Worked Problems in Interface Design: A Nanobody Against an IS110-like Transposase Domain

The target is the N-terminal domain of an IS110-like transposase from an unclassified Hymenobacter bacterium. Transposases are enzymes that move segments of DNA.

Target sequence: MRAASPLTPLKYVVGIDIAKDTFVACFGHIDTSQHLSFGKETTFANTLAGFTALLVWTAKQQVVAAPQWFVVEATGVYYEELAYFLADNAQALSVLLPNKVKHFA

The binder is a nanobody, a single antibody domain that contacts its target mainly through three loops, CDR1, CDR2 and CDR3. Residues in both chains are numbered sequentially along the sequences shown.

Starting binder sequence: EVQLVESGGGLVQAGGSLRLSCVASGITISGHLLAWYRQPPGNERDWVATIYNGDTYYADSVKGRFTVSRDNAKNTLYLQMNSLEPEDTATYYCWDFKYNIWGQGTLVTVSS

Structure prediction before any mutation:
Amino acid sequence: MRAASPLTPLKYVVGIDIAKDTFVACFGHIDTSQHLSFGKETTFANTLAGFTALLVWTAKQQVVAAPQWFVVEATGVYYEELAYFLADNAQALSVLLPNKVKHFA
Amino acid sequence: EVQLVESGGGLVQAGGSLRLSCVASGITISGHLLAWYRQPPGNERDWVATIYNGDTYYADSVKGRFTVSRDNAKNTLYLQMNSLEPEDTATYYCWDFKYNIWGQGTLVTVSS
């Protein structure tokens, strides 16, 4: 018998803390009980190779088909290349700034 | 209208080989991140392999045995499966990451 969580993901969420040369991502979901939970963190290079690795990493964790949403907490402009990459791959992105939230679709 | 359709599944003896195809219609898959997943009977869907920009990635359980490839002219994704084991028994699905589209699946049964 499976001992996994009984709750089905409504949406996957990828939280990103981005810096100049690297970023840290955590993979999570919002379940049918409206709870947000995150798993392990993983570090990626802030490069095209790292962005590709990020997508493969998120894909490997999707056991049920559901929409995926990226949220980046931005320091400076280091998120810009990732944002263009995600947009080119039709991925939704919200950018959290100190005073405002920006939403990329 | 937009579809991914898998084919090539069937019954095969352990140690055998199969080639799966996933034909896309209604979209062009060139340049997309594409993946194969499998769902063993009564279990969750597991990631198998990904292809993106010519780079390929594999689950540890299939490395060295499975090869993912793409023919852009035929708008088709392939999975070559060699040295099949009973544990590879599953329904295999293709997935287009960009549009979040799944195929209907093709059943592979590996007998001992």

Every structure and outcome below is computed, not measured, so whether any of these designs really binds is unknown.

The site on the target is built from two helical stretches, Thr52 to Lys60 and Phe85 to Asn89, and nearby loops that include Gln62 to Pro67 and Ala90 to Gln91. It offers greasy side chains (Leu55, Val56, Phe85), small ones (Ala59, Ala90) and polar groups (Asn89, Gln91). The starting binder places Leu33 from CDR1 on Leu55, Tyr52 and Tyr57 from CDR2 on the first helix, and Trp95, Phe97 and Lys98 from CDR3 across the rest. Each mutant below is made from the best design so far and compared with it.

1. Should I prioritize Leu33 to Gln, a change in CDR1, when choosing which binders to make?
Result: No, deprioritize it; predicted binding falls far, and the starting design stays the best so far. Leu33 packs on the target's Leu55. With Gln33 the model finds no arrangement it trusts, so no new contacts can be described. A likely reason is polarity: glutamine is a poor match for a greasy neighbor like Leu55.

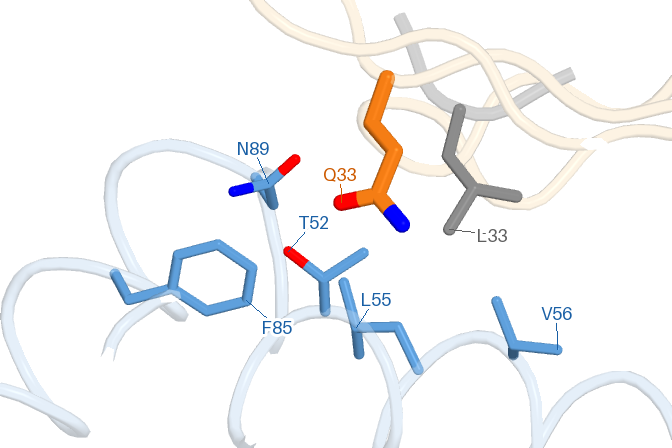
Leu33 to Gln in close-up, with the old side chain gray, the new one orange, and target residues Thr52, Leu55, Val56, Phe85 and Asn89 blue. Here and below, any dashes link polar atoms that lie close in one sampled model; the description keeps to bonds found in a majority of the models.

2. Weaker or stronger: the binder with Phe97 to Tyr, in CDR3?
Result: Stronger, by prediction, and this mutant becomes the best design so far. Phe97 packs on the target's Leu55 and Gln91. Tyr97 keeps both, adds packing on Ala59, and hydrogen-bonds to Thr58 and Gln68. The added hydroxyl probably helps, since it gives an aromatic ring a polar group to offer polar neighbors. Elsewhere, the binder's Leu33 also reaches Ala59 and its Tyr37 reaches Gln62, while its Glu44 loses a salt bridge with the target's Arg2.

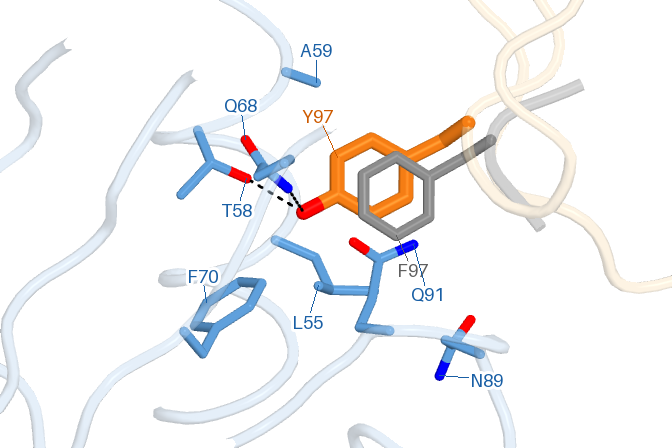
Phe97 to Tyr in close-up, with target residues Leu55, Thr58, Ala59, Gln68, Phe70, Asn89 and Gln91.

3. Determine whether binding rises after Lys98 to His, in CDR3.
Result: No, it is predicted to fall far, and the Tyr97 design is kept. Lys98 hydrogen-bonds to the backbone of the target's Asp88 and packs on Asn89 and Ala90. With His98 the model gives no reliable placement. Histidine is shorter than lysine, so losing the reach to Asp88 may contribute, but without a trusted structure that remains a guess.

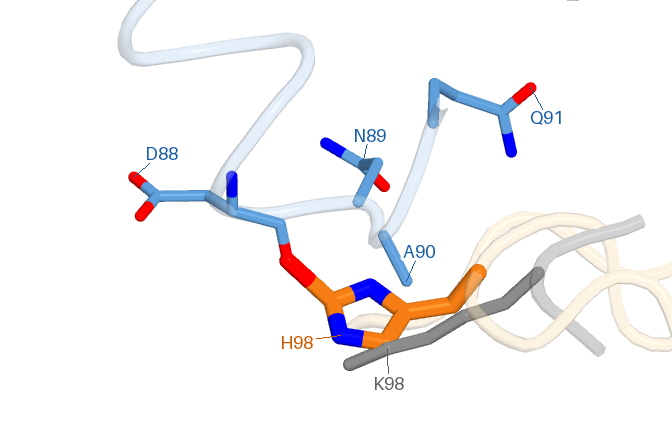
Lys98 to His in close-up, with target residues Asp88, Asn89, Ala90 and Gln91.

4. Would the combination of Leu34 to Thr in CDR1 with Trp95 to Met, Tyr97 to Met and Lys98 to His in CDR3 be a step backward for this binder?
Result: No, a predicted step forward, and all four changes are carried into the best design so far. Met97 still packs on the target's Leu55, Ala59 and Gln91. It gives up the side-chain hydrogen bonds to Thr58 and Gln68, but its backbone now bonds to Gln91. His98 keeps Asn89 and Ala90 without the Asp88 bond. Met95 only grazes Gln62, where Trp95 packed on Ala59 and Gln62, and the binder's Tyr37 leaves Gln62. Residue 34 has no steady target contact either way. The contacts do not explain the gain, and no single change can claim it. Lys98 to His, harmful alone in the previous design, is tolerated in this company.

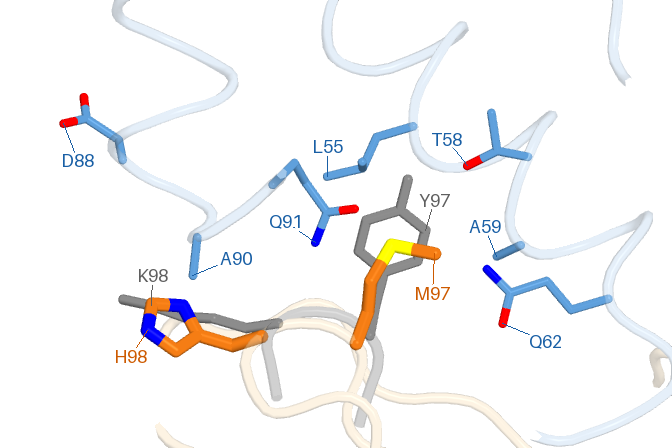
Tyr97 to Met and Lys98 to His in close-up, with target residues Leu55, Thr58, Ala59, Gln62, Asp88, Ala90 and Gln91.

5. Does Asn100 to Val, in CDR3, render the binder less effective at binding the target?
Result: Yes, far less effective by prediction; Asn100 stays. Its side chain hydrogen-bonds to the backbone of the target's Ala66, whereas Val100 makes only slight contact there. Valine's side chain is nonpolar and cannot form that bond, which is a plausible reason for the fall.

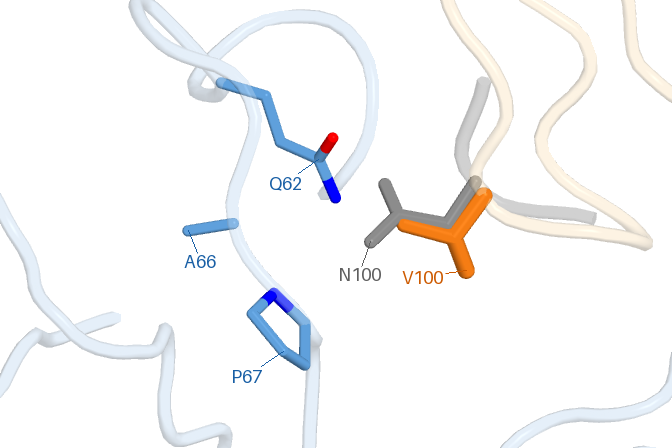
Asn100 to Val in close-up, with target residues Gln62, Ala66 and Pro67.

6. Would Thr34 to Leu in CDR1, Tyr52 to Ile and Asn53 to Ser in CDR2, and His98 to Lys in CDR3 together hurt how this binder sticks to the target?
Result: Yes, it's predicted to hurt, and badly; none of the four is kept. Tyr52 packs on the target's Thr52 and Phe85 and hydrogen-bonds to Asn89; Ile52 keeps only Thr52. Lys98 regains the bond to the backbone of Asp88 and still packs on Asn89, but loses Ala90. Residues 34 and 53 have no steady target contact before or after. The smaller, nonpolar Ile52 may cost something, but the contacts do not account for so large a drop, and the blame cannot be divided.

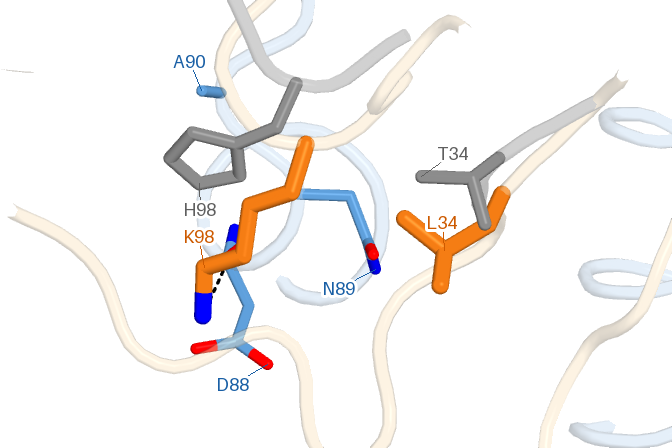
His98 to Lys and Thr34 to Leu in close-up, with target residues Asp88, Asn89 and Ala90.

7. Should I prioritize a mutant with Leu33 to Ile in CDR1, Tyr52 to Met in CDR2, and His98 to Glu and Asn100 to Arg in CDR3?
Result: No, deprioritize it; predicted binding falls far, and the best design so far is unchanged. At stake are Leu33's packing on the target's Leu55 and Val56, Tyr52's contacts with Thr52, Phe85 and Asn89, His98's packing on Asn89 and Ala90, and Asn100's bond to the backbone of Ala66. The model cannot place the mutant with confidence. Glu98 would bring negative charge near the target's Asp88, a possible source of repulsion, but four changes at once hide the cause.

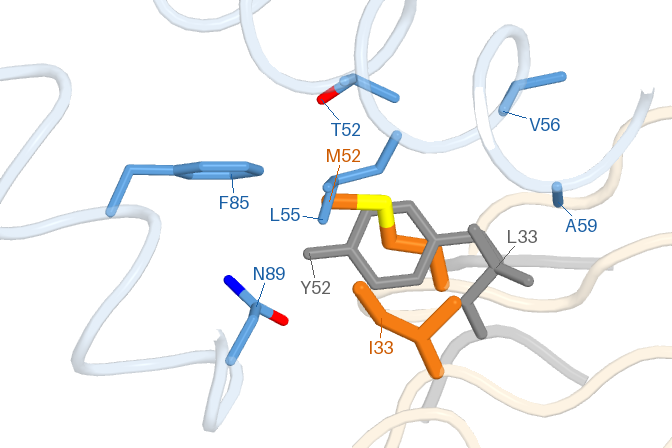
Tyr52 to Met and Leu33 to Ile in close-up, with target residues Thr52, Leu55, Val56, Ala59, Phe85 and Asn89.

8. Weaker or stronger: the binder with Thr28 to Asn and Leu33 to Phe in CDR1, Tyr52 to Phe in CDR2, and His98 to Lys in CDR3?
Result: Neither; predicted binding is about the same, so the best design so far stands without these changes. Phe33 keeps the target's Leu55 and Val56 and adds Ala59. Phe52 holds Thr52 and Phe85, and packs on Asn89 instead of hydrogen-bonding to it. Lys98 bonds to the backbone of Asp88 but loses Ala90. The binder's Trp47 gains Val56 and Ala59, and its Glu44 gains Val63, while Met97 loses Ala59 and Asn100 loses its Ala66 bond. Residue 28 has no steady contact. Gains and losses may simply offset one another.

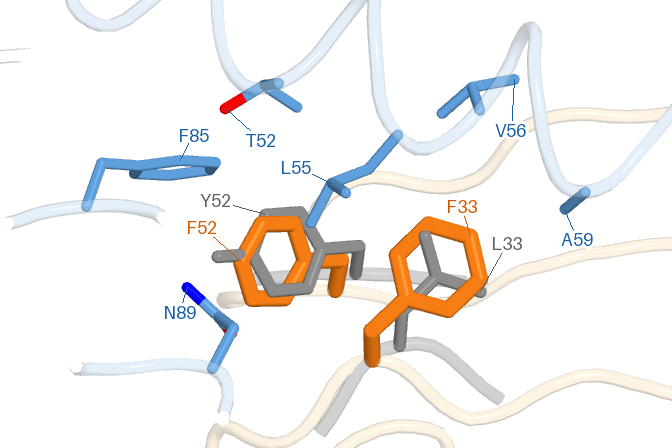
Tyr52 to Phe and Leu33 to Phe in close-up, with target residues Thr52, Leu55, Val56, Ala59, Phe85 and Asn89.

9. Determine whether binding rises after Tyr57 to Gly, in CDR2.
Result: No, it is predicted to fall far; Tyr57 is retained. Tyr57 packs on the target's Val56, and with Gly57 the model no longer settles on a credible complex. Glycine has no side chain beyond a hydrogen, so the likely reason is that nothing is left to cover Val56.

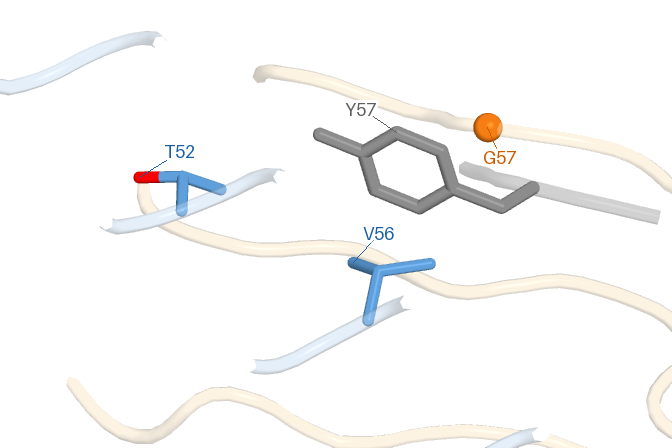
Tyr57 to Gly in close-up, with target residues Thr52 and Val56.

10. Would Tyr52 to Ile and Gly54 to Asp in CDR2, with Met97 to Phe and His98 to Lys in CDR3, be a step backward for this binder?
Result: Yes, predicted binding worsens greatly, and the best design so far is kept. The whole binder shifts on the target. Ile52 only brushes Thr52. Phe97 holds Ala59 but loses Leu55, Gln91 and the backbone bond to Gln91. Lys98 bonds to the backbone of Asp88 but stops packing on Asn89 and Ala90. Leu33 loses Val56 and Asn100 loses its Ala66 bond, though the binder's Trp47 gains Val56 and its Tyr57 gains Thr52. Asp54 has no steady contact. Phenylalanine's bulkier, rigid ring may fit poorly here, but the four changes cannot be separated.

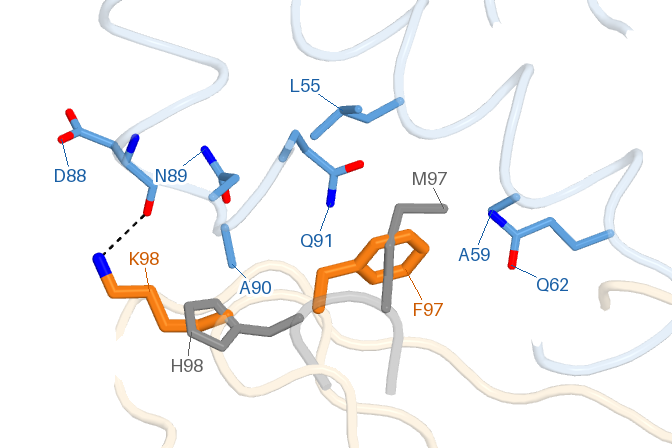
Met97 to Phe and His98 to Lys in close-up, with target residues Leu55, Ala59, Gln62, Asp88, Asn89, Ala90 and Gln91.

11. Does Tyr52 to His, in CDR2, render the binder less effective at binding the target?
Result: Yes, far less effective by prediction; Tyr52 stays. His52 still packs on the target's Phe85 and hydrogen-bonds to Asn89, but loses Thr52, and the binder's Arg45 loses Val63. These losses look too small to explain the result fully. Histidine's smaller, more polar ring may suit this partly greasy spot less well.

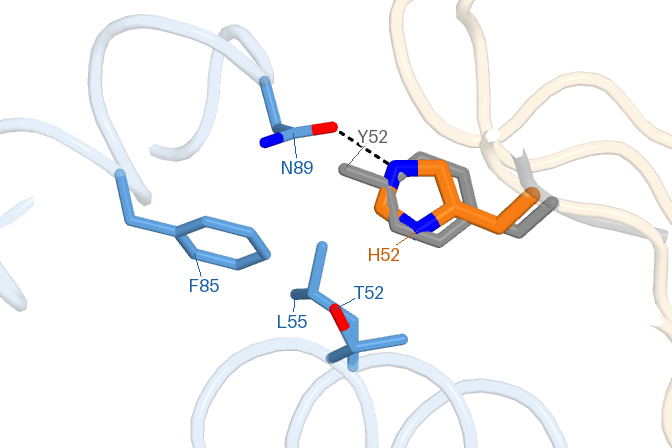
Tyr52 to His in close-up, with target residues Thr52, Leu55, Phe85 and Asn89.

12. Would His98 to Thr, in CDR3, hurt how this binder sticks to the target?
Result: Yes, it's predicted to hurt a great deal, so His98 remains. His98 packs on the target's Asn89 and Ala90; Thr98 makes only faint contact with either. Threonine is much smaller, so it probably leaves this edge of the site poorly covered.

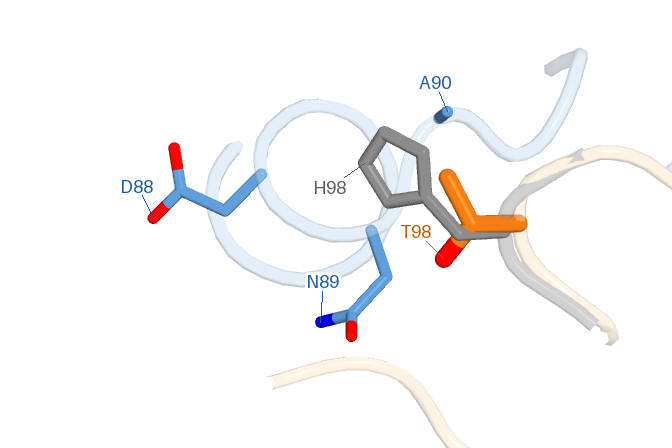
His98 to Thr in close-up, with target residues Asp88, Asn89 and Ala90.

13. Should I prioritize a mutant with Leu33 to Gln in CDR1, Tyr52 to Phe and Tyr57 to Leu in CDR2, and Asn100 to Pro in CDR3?
Result: No, deprioritize it; predicted binding falls far, and the best design so far is unchanged. The changes touch Leu33 on the target's Leu55 and Val56, Tyr52 on Thr52, Phe85 and Asn89, Tyr57 on Val56, and Asn100 at Ala66. No dependable complex emerges. Polar Gln33 is a reasonable suspect, since that change alone also did badly in the starting design, but the others may share the blame.

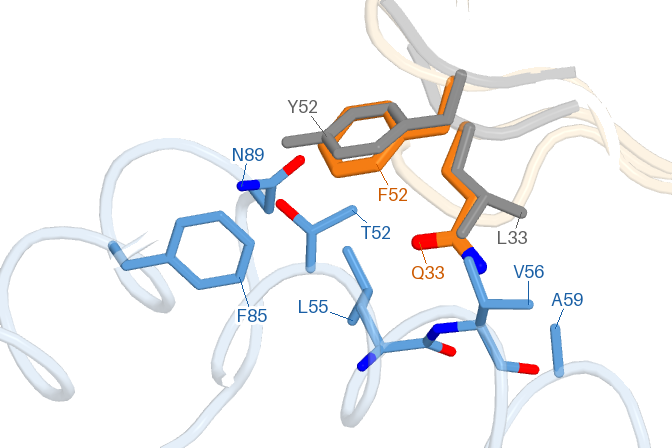
Tyr52 to Phe and Leu33 to Gln, with the mutant laid onto the earlier design's pose and target residues Thr52, Leu55, Val56, Ala59, Phe85 and Asn89 drawn.

14. Weaker or stronger: the binder with Leu33 to Ile, in CDR1?
Result: Weaker, by a large predicted margin; Leu33 stays. It packs on the target's Leu55 and Val56, and the model has no trustworthy placement for Ile33. Isoleucine is as greasy as leucine and the same size, so polarity cannot be the reason. The different branching of its side chain may be, which would make shape matter here.

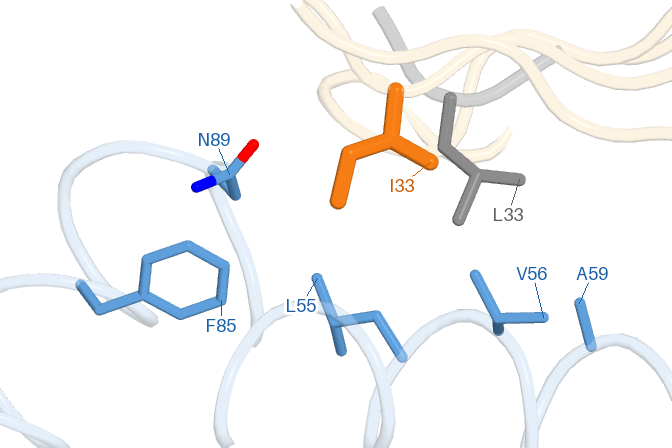
Leu33 to Ile in close-up, with target residues Leu55, Val56, Ala59, Phe85 and Asn89.

15. Determine whether binding rises after Tyr52 to Ile, in CDR2.
Result: No, it stays flat by prediction, and the best design so far keeps Tyr52. Ile52 still packs on the target's Thr52 but gives up Phe85 and the hydrogen bond to Asn89. That bond therefore seems dispensable in this design. A nonpolar side chain on Thr52 may be enough.

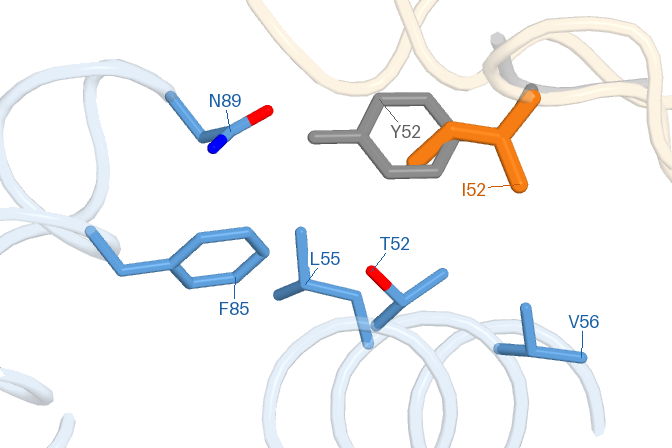
Tyr52 to Ile in close-up, with target residues Thr52, Leu55, Val56, Phe85 and Asn89.

16. Would Leu33 to Val in CDR1, Tyr52 to Phe and Tyr57 to Trp in CDR2, and Met97 to Pro in CDR3 be a step backward for this binder?
Result: Yes, predicted binding worsens greatly, and nothing is carried forward. The original residues cover the target's Leu55 and Val56 (Leu33), Thr52, Phe85 and Asn89 (Tyr52), Val56 (Tyr57), and Leu55, Ala59 and Gln91 (Met97). The model offers no firm arrangement for the mutant. Valine is smaller than leucine and may fill its place poorly, but no change can be singled out.

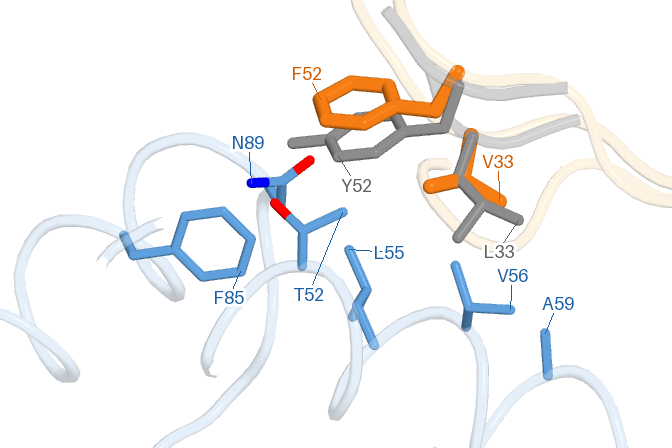
Tyr52 to Phe and Leu33 to Val, with the mutant laid onto the earlier design's pose and target residues Thr52, Leu55, Val56, Ala59, Phe85 and Asn89 drawn.

17. Does Thr50 to Ile, in CDR2, render the binder less effective at binding the target?
Result: No, more effective by prediction, and Ile50 joins the best design so far. Thr50 has only a marginal touch on the target's Val56, while Ile50 packs on Lys60. Isoleucine is larger and greasier, so it can probably rest against the carbon chain of that lysine.

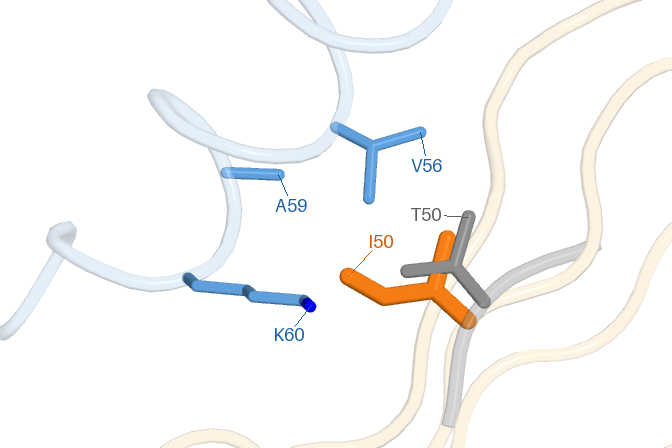
Thr50 to Ile in close-up, with target residues Val56, Ala59 and Lys60.

18. Would Asn100 to Gln, in CDR3, hurt how this binder sticks to the target?
Result: No, likely no real effect; the best design so far keeps Asn100. In this design Asn100 lies only lightly against the target's Ala66 and Pro67. The longer Gln100 hydrogen-bonds to the backbone of Gln68, packs on that residue, and hydrogen-bonds to Gln91. The contacts do not explain why these additions bring no predicted gain.

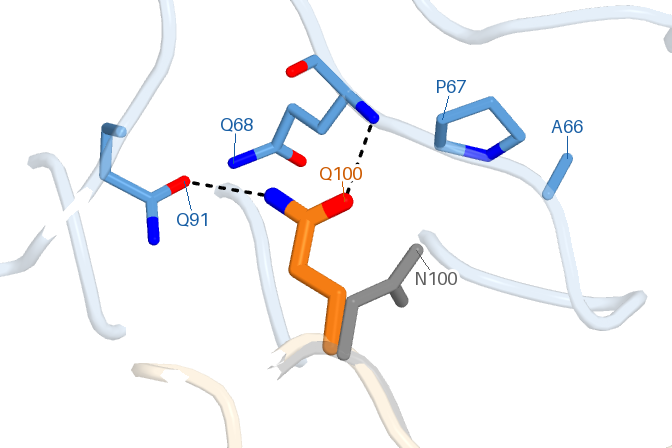
Asn100 to Gln in close-up, with target residues Ala66, Pro67, Gln68 and Gln91.

19. Should I prioritize a mutant with Leu33 to Val in CDR1, Ile50 to Gln and Tyr52 to Met in CDR2, and His98 to Arg in CDR3?
Result: No, deprioritize it; predicted binding falls far, and the Ile50 design remains the best. Leu33 packs on the target's Leu55, Val56 and Ala59, Ile50 on Lys60, Tyr52 on Thr52, Leu55 and Phe85 with a bond to Asn89, and His98 on Asn89 and Ala90. The model finds no convincing complex for the mutant. Replacing greasy Ile50 with polar glutamine may contribute, but the changes cannot be told apart.

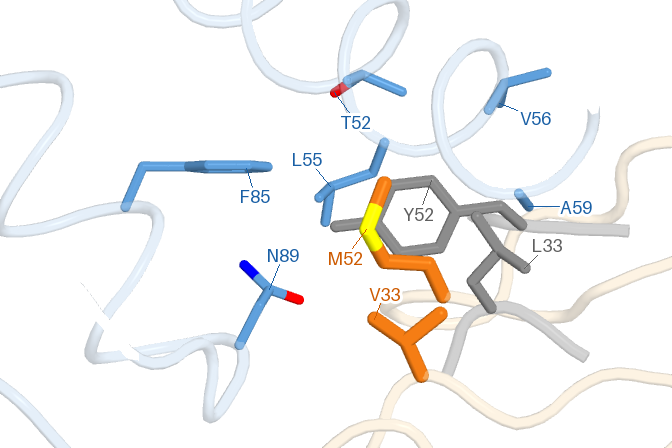
Tyr52 to Met and Leu33 to Val in close-up, with target residues Thr52, Leu55, Val56, Ala59, Phe85 and Asn89.

The overall best is the design with Ile50. It differs from the start by Leu34 to Thr, Thr50 to Ile, Trp95 to Met, Phe97 to Met and Lys98 to His, and its predicted binding is far better than the starting design's.

Final binder sequence: EVQLVESGGGLVQAGGSLRLSCVASGITISGHLTAWYRQPPGNERDWVAIIYNGDTYYADSVKGRFTVSRDNAKNTLYLQMNSLEPEDTATYYCMDMHYNIWGQGTLVTVSS

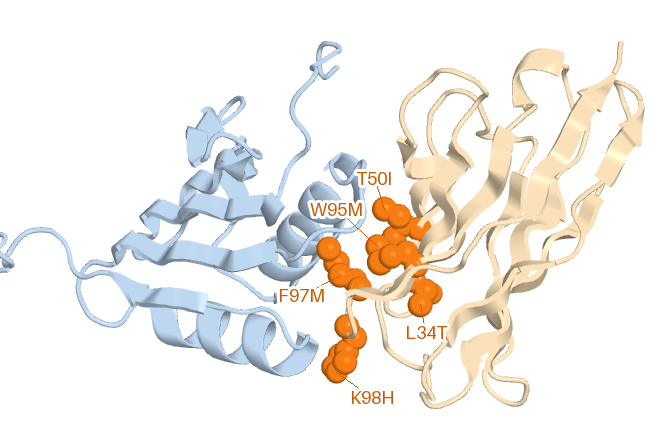
The whole final complex, with the target pale blue, the binder pale orange, and the side chains that differ from the start shown as orange spheres.

What does this target want from a binder? The predictions favor a greasy, well-shaped surface over the first helix, with CDR3 covering the neighboring loops.

At position 33, keep leucine against Leu55 and Val56. Glutamine and isoleucine each fail alone, valine appears only in failed combinations, and phenylalanine is tolerated in one combination. At position 57, keep a side chain that covers Val56; glycine fails, while leucine and tryptophan were tried only in failed groups. At position 50, favor a greasy residue such as isoleucine beside Lys60.

Position 52 is more forgiving: tyrosine and isoleucine score alike, and phenylalanine is tolerated in company, but histidine is best avoided. At position 97, methionine works within the winning combination, and tyrosine improves on phenylalanine in the starting design. At position 98, favor a side chain long or broad enough to cover Asn89 and Ala90. Histidine serves in the final design and lysine is tolerated in one combination, but threonine is too small. Histidine's failure in the earlier background warns that this position depends on its surroundings.

At position 100, favor a polar amide, asparagine or glutamine, and avoid valine. Finally, more contacts do not guarantee a better prediction, and a group of changes that succeeds or fails together does not reveal which one mattered.